The target is the small subunit of 3-phenylpropionate/cinnamic acid dioxygenase from Comamonadaceae.

Target sequence: MDALVRFVLDEARLLNAGDFDAWLALFHAQCRYWVPLAGDRQEDSPLHASLADEDRYLLATRIRRLKSPAAHSLDPGVRSLHVIQQPEVEAADGDDHLLRTPFLYTETAGARQLTLAGTWRHRLRPTSDGLRIVCKRVDLLQAGAAHEIIQLFP

Starting binder sequence: GPEEEAAYLMRVAKYMEPEEVADKVEELVEENDFSEEVKEKAEELREIVENREEYSEDEEVLAVIYIDYFRYLIQELNSLQ

In silico complex, binder last:
Amino acid sequence: MDALVRFVLDEARLLNAGDFDAWLALFHAQCRYWVPLAGDRQEDSPLHASLADEDRYLLATRIRRLKSPAAHSLDPGVRSLHVIQQPEVEAADGDDHLLRTPFLYTETAGARQLTLAGTWRHRLRPTSDGLRIVCKRVDLLQAGAAHEIIQLFP
Amino acid sequence: GPEEEAAYLMRVAKYMEPEEVADKVEELVEENDFSEEVKEKAEELREIVENREEYSEDEEVLAVIYIDYFRYLIQELNSLQ
Repeated sequence: MDALVRFVLDEARLLNAGDFDAWLALFHAQCRYWVPLAGDRQEDSPLHASLADEDRYLLATRIRRLKSPAAHSLDPGVRSLHVIQQPEVEAADGDDHLLRTPFLYTETAGARQLTLAGTWRHRLRPTSDGLRIVCKRVDLLQAGAAHEIIQLFP
Repeated sequence: GPEEEAAYLMRVAKYMEPEEVADKVEELVEENDFSEEVKEKAEELREIVENREEYSEDEEVLAVIYIDYFRYLIQELNSLQ
């Protein structure tokens, strides 16, 4: 199995296990986690809104919040599951590798349930410590439509 | 427009005074036709800001909470269009 494909499959396993510390460790120090509001049509501009646009620092803070018993804006016991198609290696850009992965995502807490569909786009960079995520872009099929608030990481 | 303003405030919220964050959310809610659910969230944000030490001693975690309230506004603004 291609090491790039295995990396994305392993990321999905970590997310499905709720092992967010291990998931964060996959990210480069200067990473970006980006969920554009308009999905795949959105240009990368600071003037456009996003559901998430996180550097590594903010991702770490969100994960730390999940461990807080007094997390006011989160439902207790929120869990998620990704079902992904096999990651597809598209191109290289210098030392970086670009991958595309279609997915279904379910997030649930008690009676609340949110199901989304979309595509992951990864920019992966080899480092001395292994592959790292420089950018993960999540293009949602539901872009531009109302949906429940996303509490975890699609 | 109001969507662009909310996106900008999301990016800078952690550098804002907590009371200013609540003020800006309330301004956006007053200037736009949001649902009662969003109006209730603006009231919740004011309560969180006024009692922030009860929610976390970690100012960075508080900033993430504030950003979530802007996220609610952005989702609602998008659904109105």

Every structure and outcome here is a computed view of the interface, and none is a laboratory measurement.

The first design makes the replacement Y69K in the binder's fourth helix and comes out behind in the prediction. Tyr69 has no lasting contact with the target, yet with lysine the binder cannot be placed reliably. The contacts do not explain why.

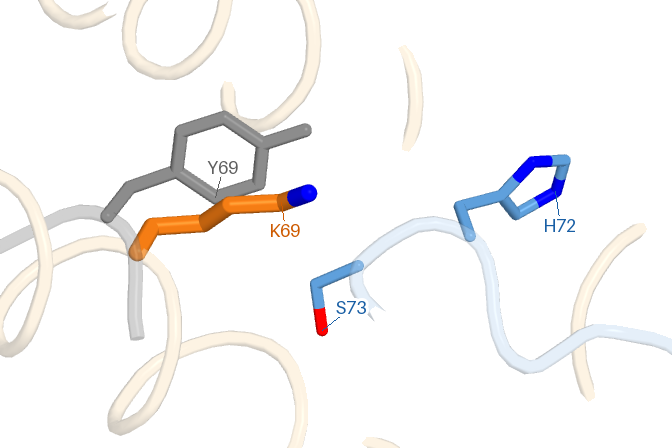
Y69K near target His72 and Ser73, with the old side chain in gray, the new one in orange and target residues in blue. Dashes in these pictures mark polar contacts in a single prediction; the text follows the consensus of the predictions, so the two can differ.

E60D, in the same helix, is predicted to be beneficial. Binder Glu60 lies against target Tyr57, hydrogen-bonds to it and forms a salt bridge with target Arg64. Aspartate, one carbon shorter, gives up the bridge but keeps both tyrosine contacts, perhaps with less flexibility to lose on binding. E60D is carried forward.

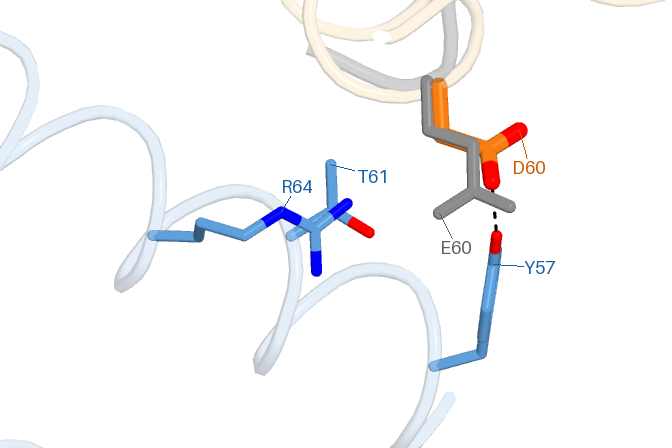
E60D with target Tyr57, Thr61 and Arg64.

V64E is expected to hurt. Binder Val64 rests against Thr61 and Arg62 of a target helix, and with glutamate the binding mode becomes uncertain. An acid beside arginine may look attractive, but this spot probably needs a compact nonpolar group.

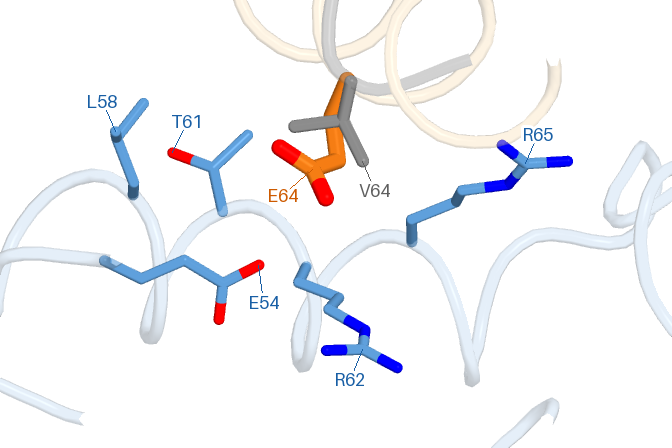
V64E with target Glu54, Leu58, Thr61, Arg62 and Arg65.

With V61P, the design comes out behind in the prediction. Binder Val61 touches target Arg65, whereas proline makes no consistent contact. The binder shifts: its Tyr66 gains hydrogen bonds to target Asp53 and Glu54, but the contacts of its Tyr55, Asp58 and Val64 with target His72, Arg64 and Thr61, respectively, disappear. Proline's rigid ring may distort the start of the fourth helix.

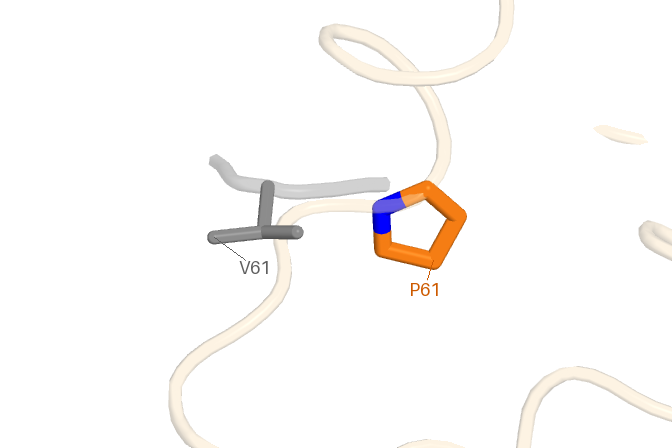
V61P, with the old binder overlaid on the new pose.

R71W is predicted to be deleterious. Arg71, in the binder's fourth helix, leans on target Leu51 and hydrogen-bonds to the backbone of target Leu51 and Ile150. Tryptophan removes a positive charge near target Arg62, but leaves no dependable placement. Its bulky ring probably cannot reproduce arginine's backbone bonds.

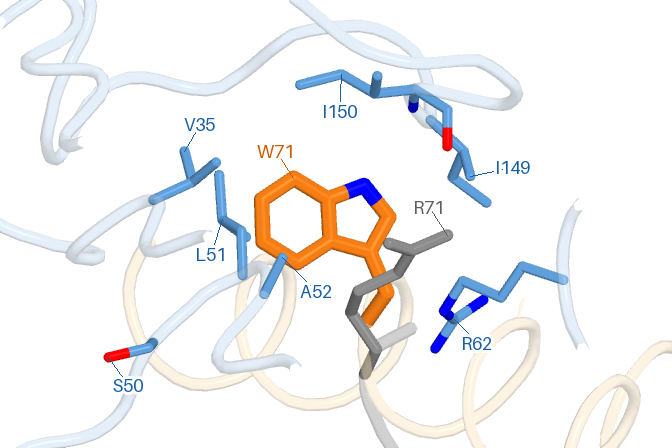
R71W overlaid on the earlier pose, with target Val35, Ser50, Leu51, Ala52, Arg62, Ile149 and Ile150.

The prediction is neutral on N78F, near the binder's C-terminus. Asn78 touches target Leu37 and Gly144, while phenylalanine touches Leu37 and Ala49. The larger side chain trades one neighbor for another without evident gain, and asparagine stays.

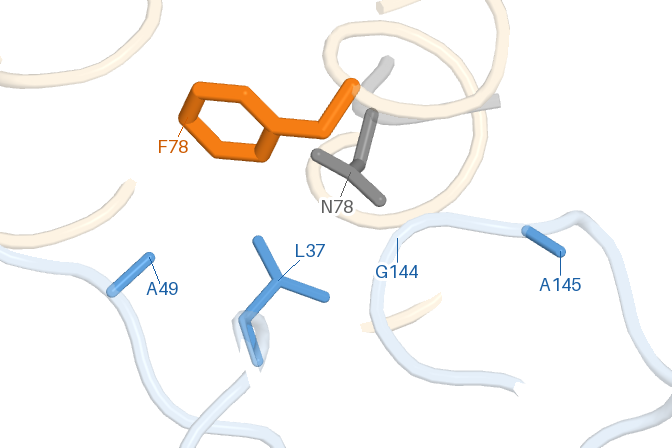
N78F with target Leu37, Ala49, Gly144 and Ala145.

R11K, in the binder's first helix, is expected to make little difference. Arg11 lies against target Pro46 and hydrogen-bonds to its backbone. Lysine loses the packing but keeps the bond, suggesting that a long hydrogen-bond donor suffices here. Arginine is retained.

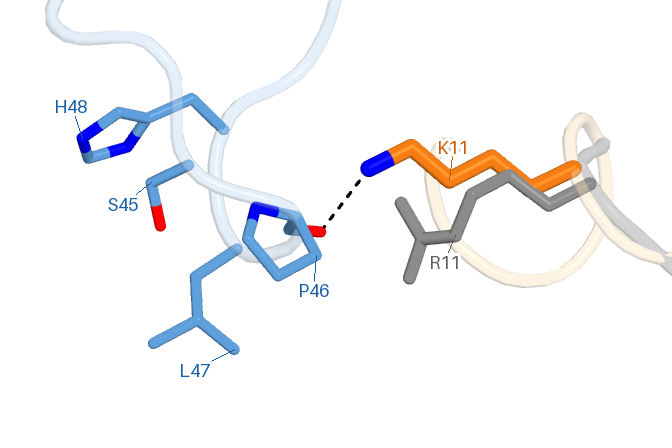
R11K with target Ser45, Pro46, Leu47 and His48.

N78V comes out level with the best design so far in the prediction. Valine meets the same target residues as asparagine, Leu37 and Gly144. Since amide, aromatic and branched side chains fare alike, binder position 78 appears permissive, and it is left unchanged.

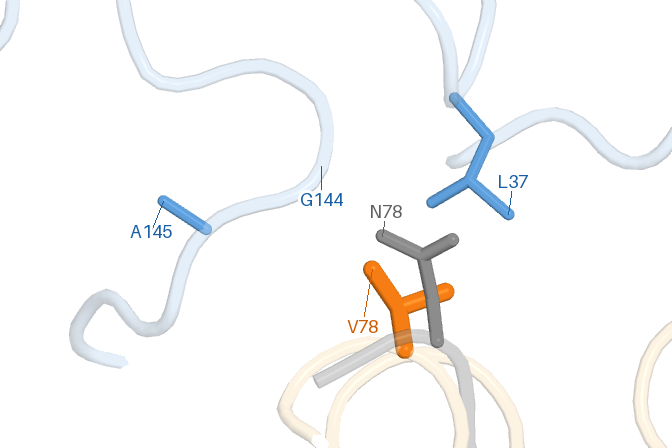
N78V with target Leu37, Gly144 and Ala145.

The double replacement M10K/D58E falls far behind in the prediction. Met10, in the binder's first helix, only grazes target Ser50 and Leu51, while Asp58, in a binder loop, forms a salt bridge with target Arg64. After the change, no clear binding mode emerges. Lysine might disturb the binder's own packing, or glutamate might misplace the bridge, but their effects cannot be separated.

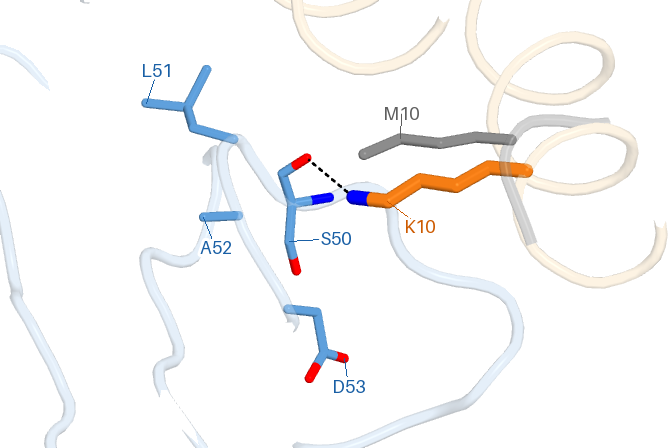
M10K with target Ser50, Leu51, Ala52 and Asp53.

R71H is expected to hurt greatly. The binder's placement again becomes uncertain without the bonds from its Arg71 to the backbone of target Leu51 and Ile150. Both a small ring and a large one now fare poorly here, which suggests that arginine's reach and multiple donors outweigh any repulsion from target Arg62.

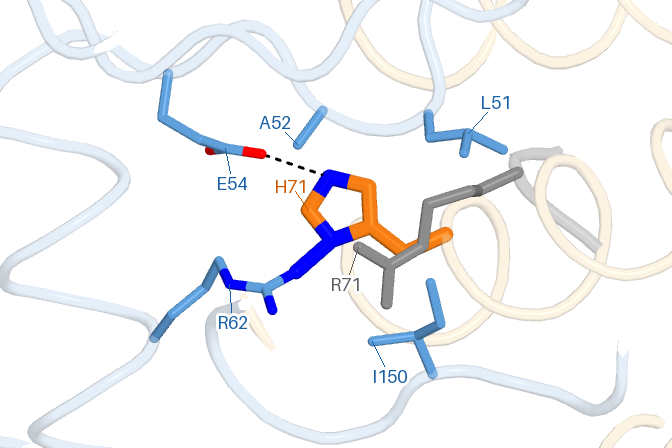
R71H with target Leu51, Ala52, Glu54, Arg62 and Ile150.

E3L comes out ahead in the prediction. Glu3, near the start of the binder's first helix, has no persistent partner on the target. Leucine settles against target Leu37 and Ala49, plausibly shielding a nonpolar patch that offers a carboxylate little. E3L joins E60D in the best design so far.

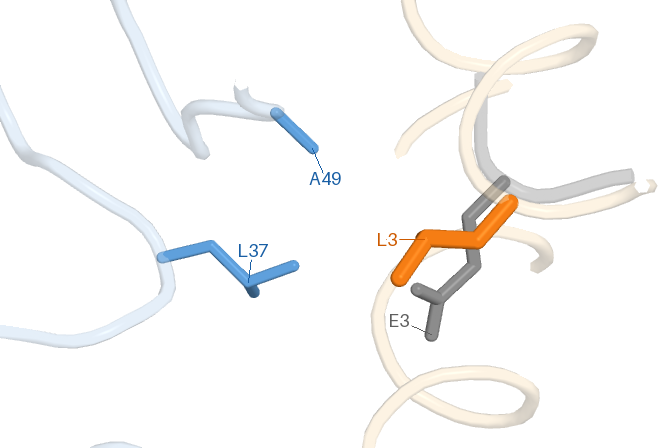
E3L with target Leu37 and Ala49.

D58N/D68Q is predicted to be strongly deleterious. Binder Asp58 pairs with target Arg64, and binder Asp68, in the fourth helix, with target Arg62 and Arg65. With neutral amides at both positions, the complex has no reliable arrangement. Losing the charges that complement this arginine cluster is the likely cause, though neither replacement can be singled out.

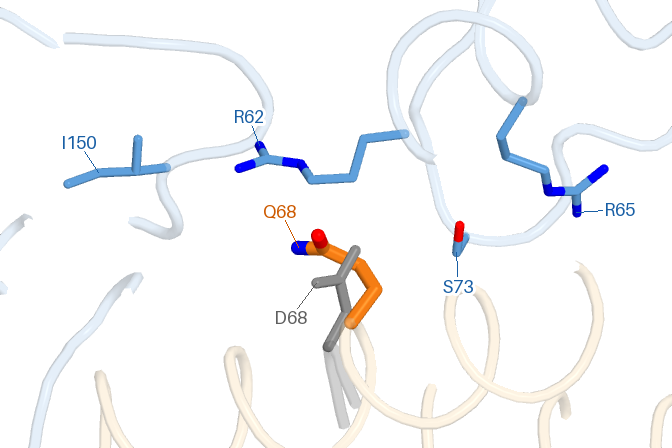
D68Q with target Arg62, Arg65, Ser73 and Ile150.

Y8F, in the binder's first helix, is predicted to be neutral and is not kept. Neither ring engages the target consistently, so the hydroxyl seems dispensable. Binder Arg11 stops resting against target Pro46, at no apparent cost.

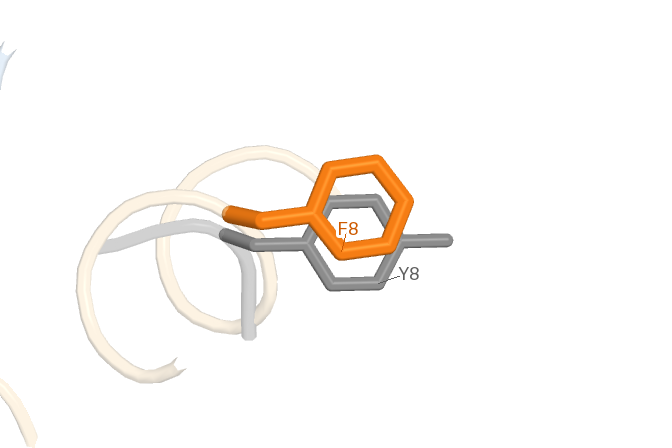
Y8F, with no target residue close enough to be drawn.

L3N puts the design far behind in the prediction. Where binder Leu3 sits against target Leu37 and Ala49, the similarly sized but polar asparagine only brushes them. A salt bridge between binder Arg71 and target Glu54 is also lost. Together with the result for glutamate, this points to a preference for a hydrophobic side chain at position 3.

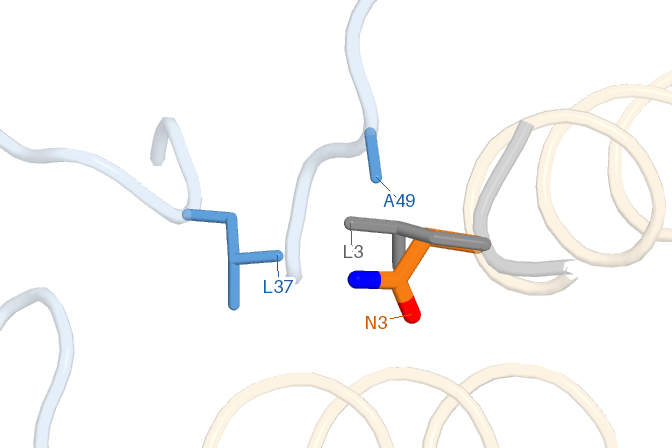
L3N with target Leu37 and Ala49.

Q75L, in the binder's fourth helix, is expected to help. Gln75 touches target Leu51 and hydrogen-bonds to both the backbone and side chain of target His147. Leucine gives up those bonds and nestles among Leu51, His147 and Ile149, while binder Arg11 gains a bond to the backbone of target His48. Filling this largely nonpolar site seems worth more than the amide's bonds. Q75L is carried forward.

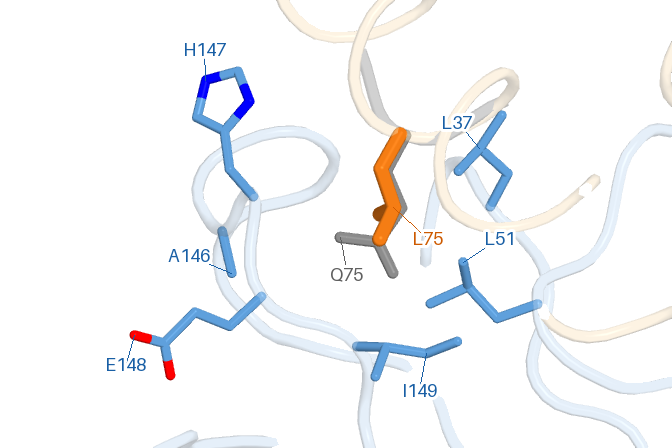
Q75L with target Leu37, Leu51, Ala146, His147, Glu148 and Ile149.

The pair A7G/V61I is predicted to be beneficial. In the binder's first helix, glycine retains only a trace of Ala7's contact with target Ala49. At binder position 61, isoleucine keeps valine's contact with target Arg65 and also reaches Arg64. Extra packing along the arginines' hydrocarbon stems could explain the gain, but neither replacement is tested alone. Both are kept.

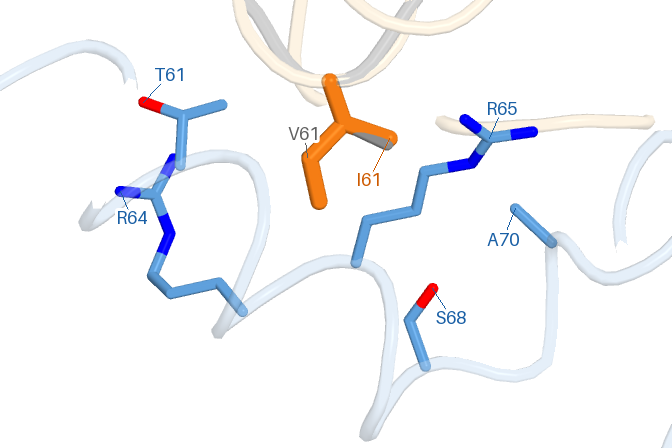
V61I with target Thr61, Arg64, Arg65, Ser68 and Ala70.

E54D, in the binder's third helix, is expected neither to help nor to hurt. The charge is unchanged and neither acid holds a contact with the target, so side-chain length probably matters little. Glutamate remains.

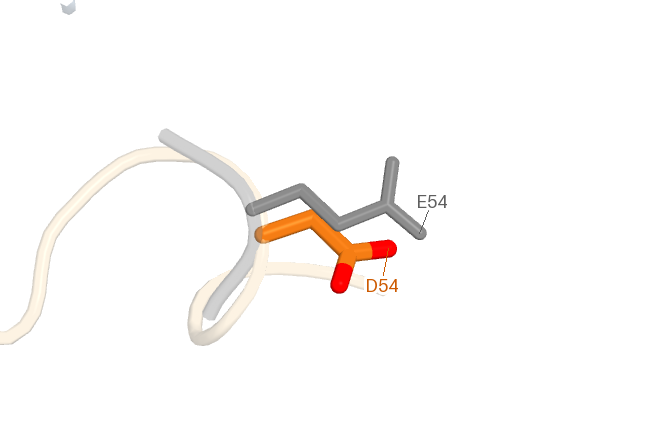
E54D, with no target residue near enough to appear.

With I67L/D68H, the design comes out behind in the prediction. At binder position 67, leucine preserves isoleucine's contact with target Leu58. At position 68, histidine loses aspartate's salt bridges to target Arg62 and Arg65, and merely skims Arg65, Ser73, Leu74 and Ile149. The missing charge is the likelier cause, consistent with D58N/D68Q, although I67L may contribute.

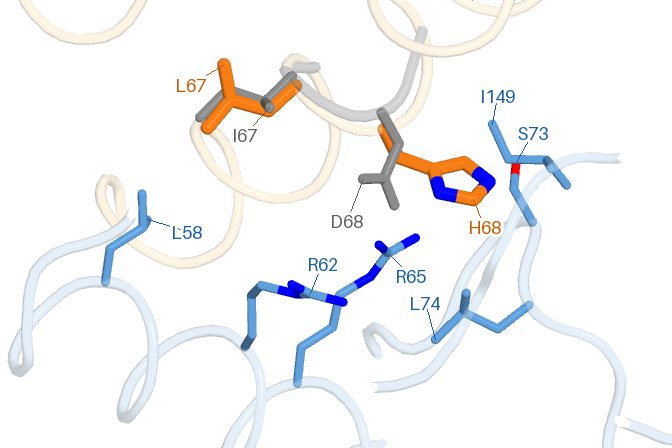
I67L/D68H with target Leu58, Arg62, Arg65, Ser73, Leu74 and Ile149.

R11F/Y69L is expected to hurt considerably. In the best design so far, binder Arg11 rests on target Pro46, bonds to the backbone of Pro46 and His48, and forms a salt bridge with target Asp53. Phenylalanine, lacking donors and charge, keeps none of this. Binder Tyr69's faint contact with target Ser73 also goes, though binder Arg71 gains packing against target Leu51. Losing Arg11 is a plausible cause, but Y69K was unfavorable alone, so Y69L may matter too.

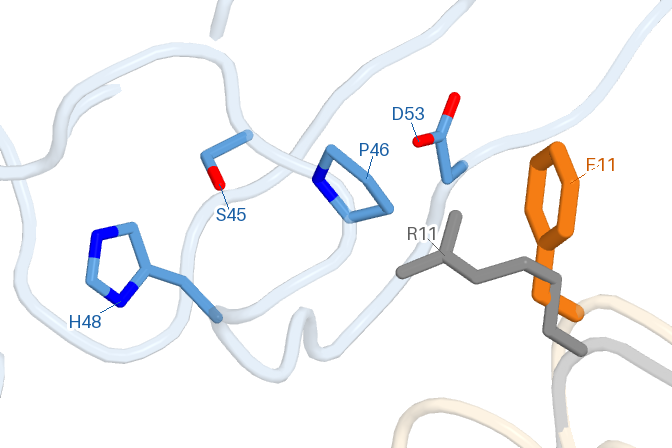
R11F with target Ser45, Pro46, His48 and Asp53.

The best design overall carries E3L/A7G/E60D/V61I/Q75L. It comes out far ahead of the starting binder in the prediction, with a confidently modelled interface.

Final binder sequence: GPLEEAGYLMRVAKYMEPEEVADKVEELVEENDFSEEVKEKAEELREIVENREEYSEDEDILAVIYIDYFRYLILELNSLQ

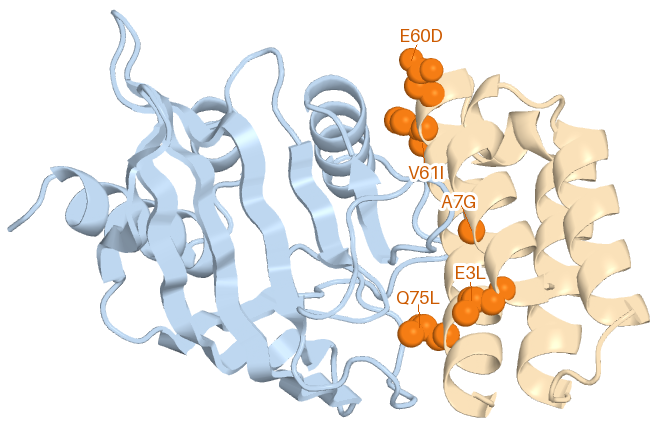
The final complex, with the target in pale blue, the binder in pale orange and side chains that differ from the start as orange spheres.

Against this target, the predictions favor a binder whose fourth helix carries most of the interface, supported by the first. Facing the target's arginine-rich helix, they favor acids: binder Asp68 for Arg62 and Arg65, Asp58 for Arg64, and the short Asp60 for Tyr57. The evidence for positions 58 and 68 comes only from paired replacements. Between these charges, nonpolar binder residues Ile61, Val64, Ile65 and Ile67 cover the arginine stems and target Thr61 and Leu58.

At the target's nonpolar patches, the predictions favor leucine at binder position 3, against Leu37 and Ala49, and at position 75, against Leu51, His147 and Ile149. For exposed target backbone, they favor long, positively charged donors: arginine at binder position 71 for Leu51, and arginine, or possibly lysine, at position 11 for Pro46.

Binder positions 8, 54 and 78 tolerate the replacements tried. The predictions weigh against polar residues at position 3, proline at 61, glutamate at 64, rings at 71 and removing the charge at 68. They also favor keeping binder Tyr69, despite its minimal contact with the target.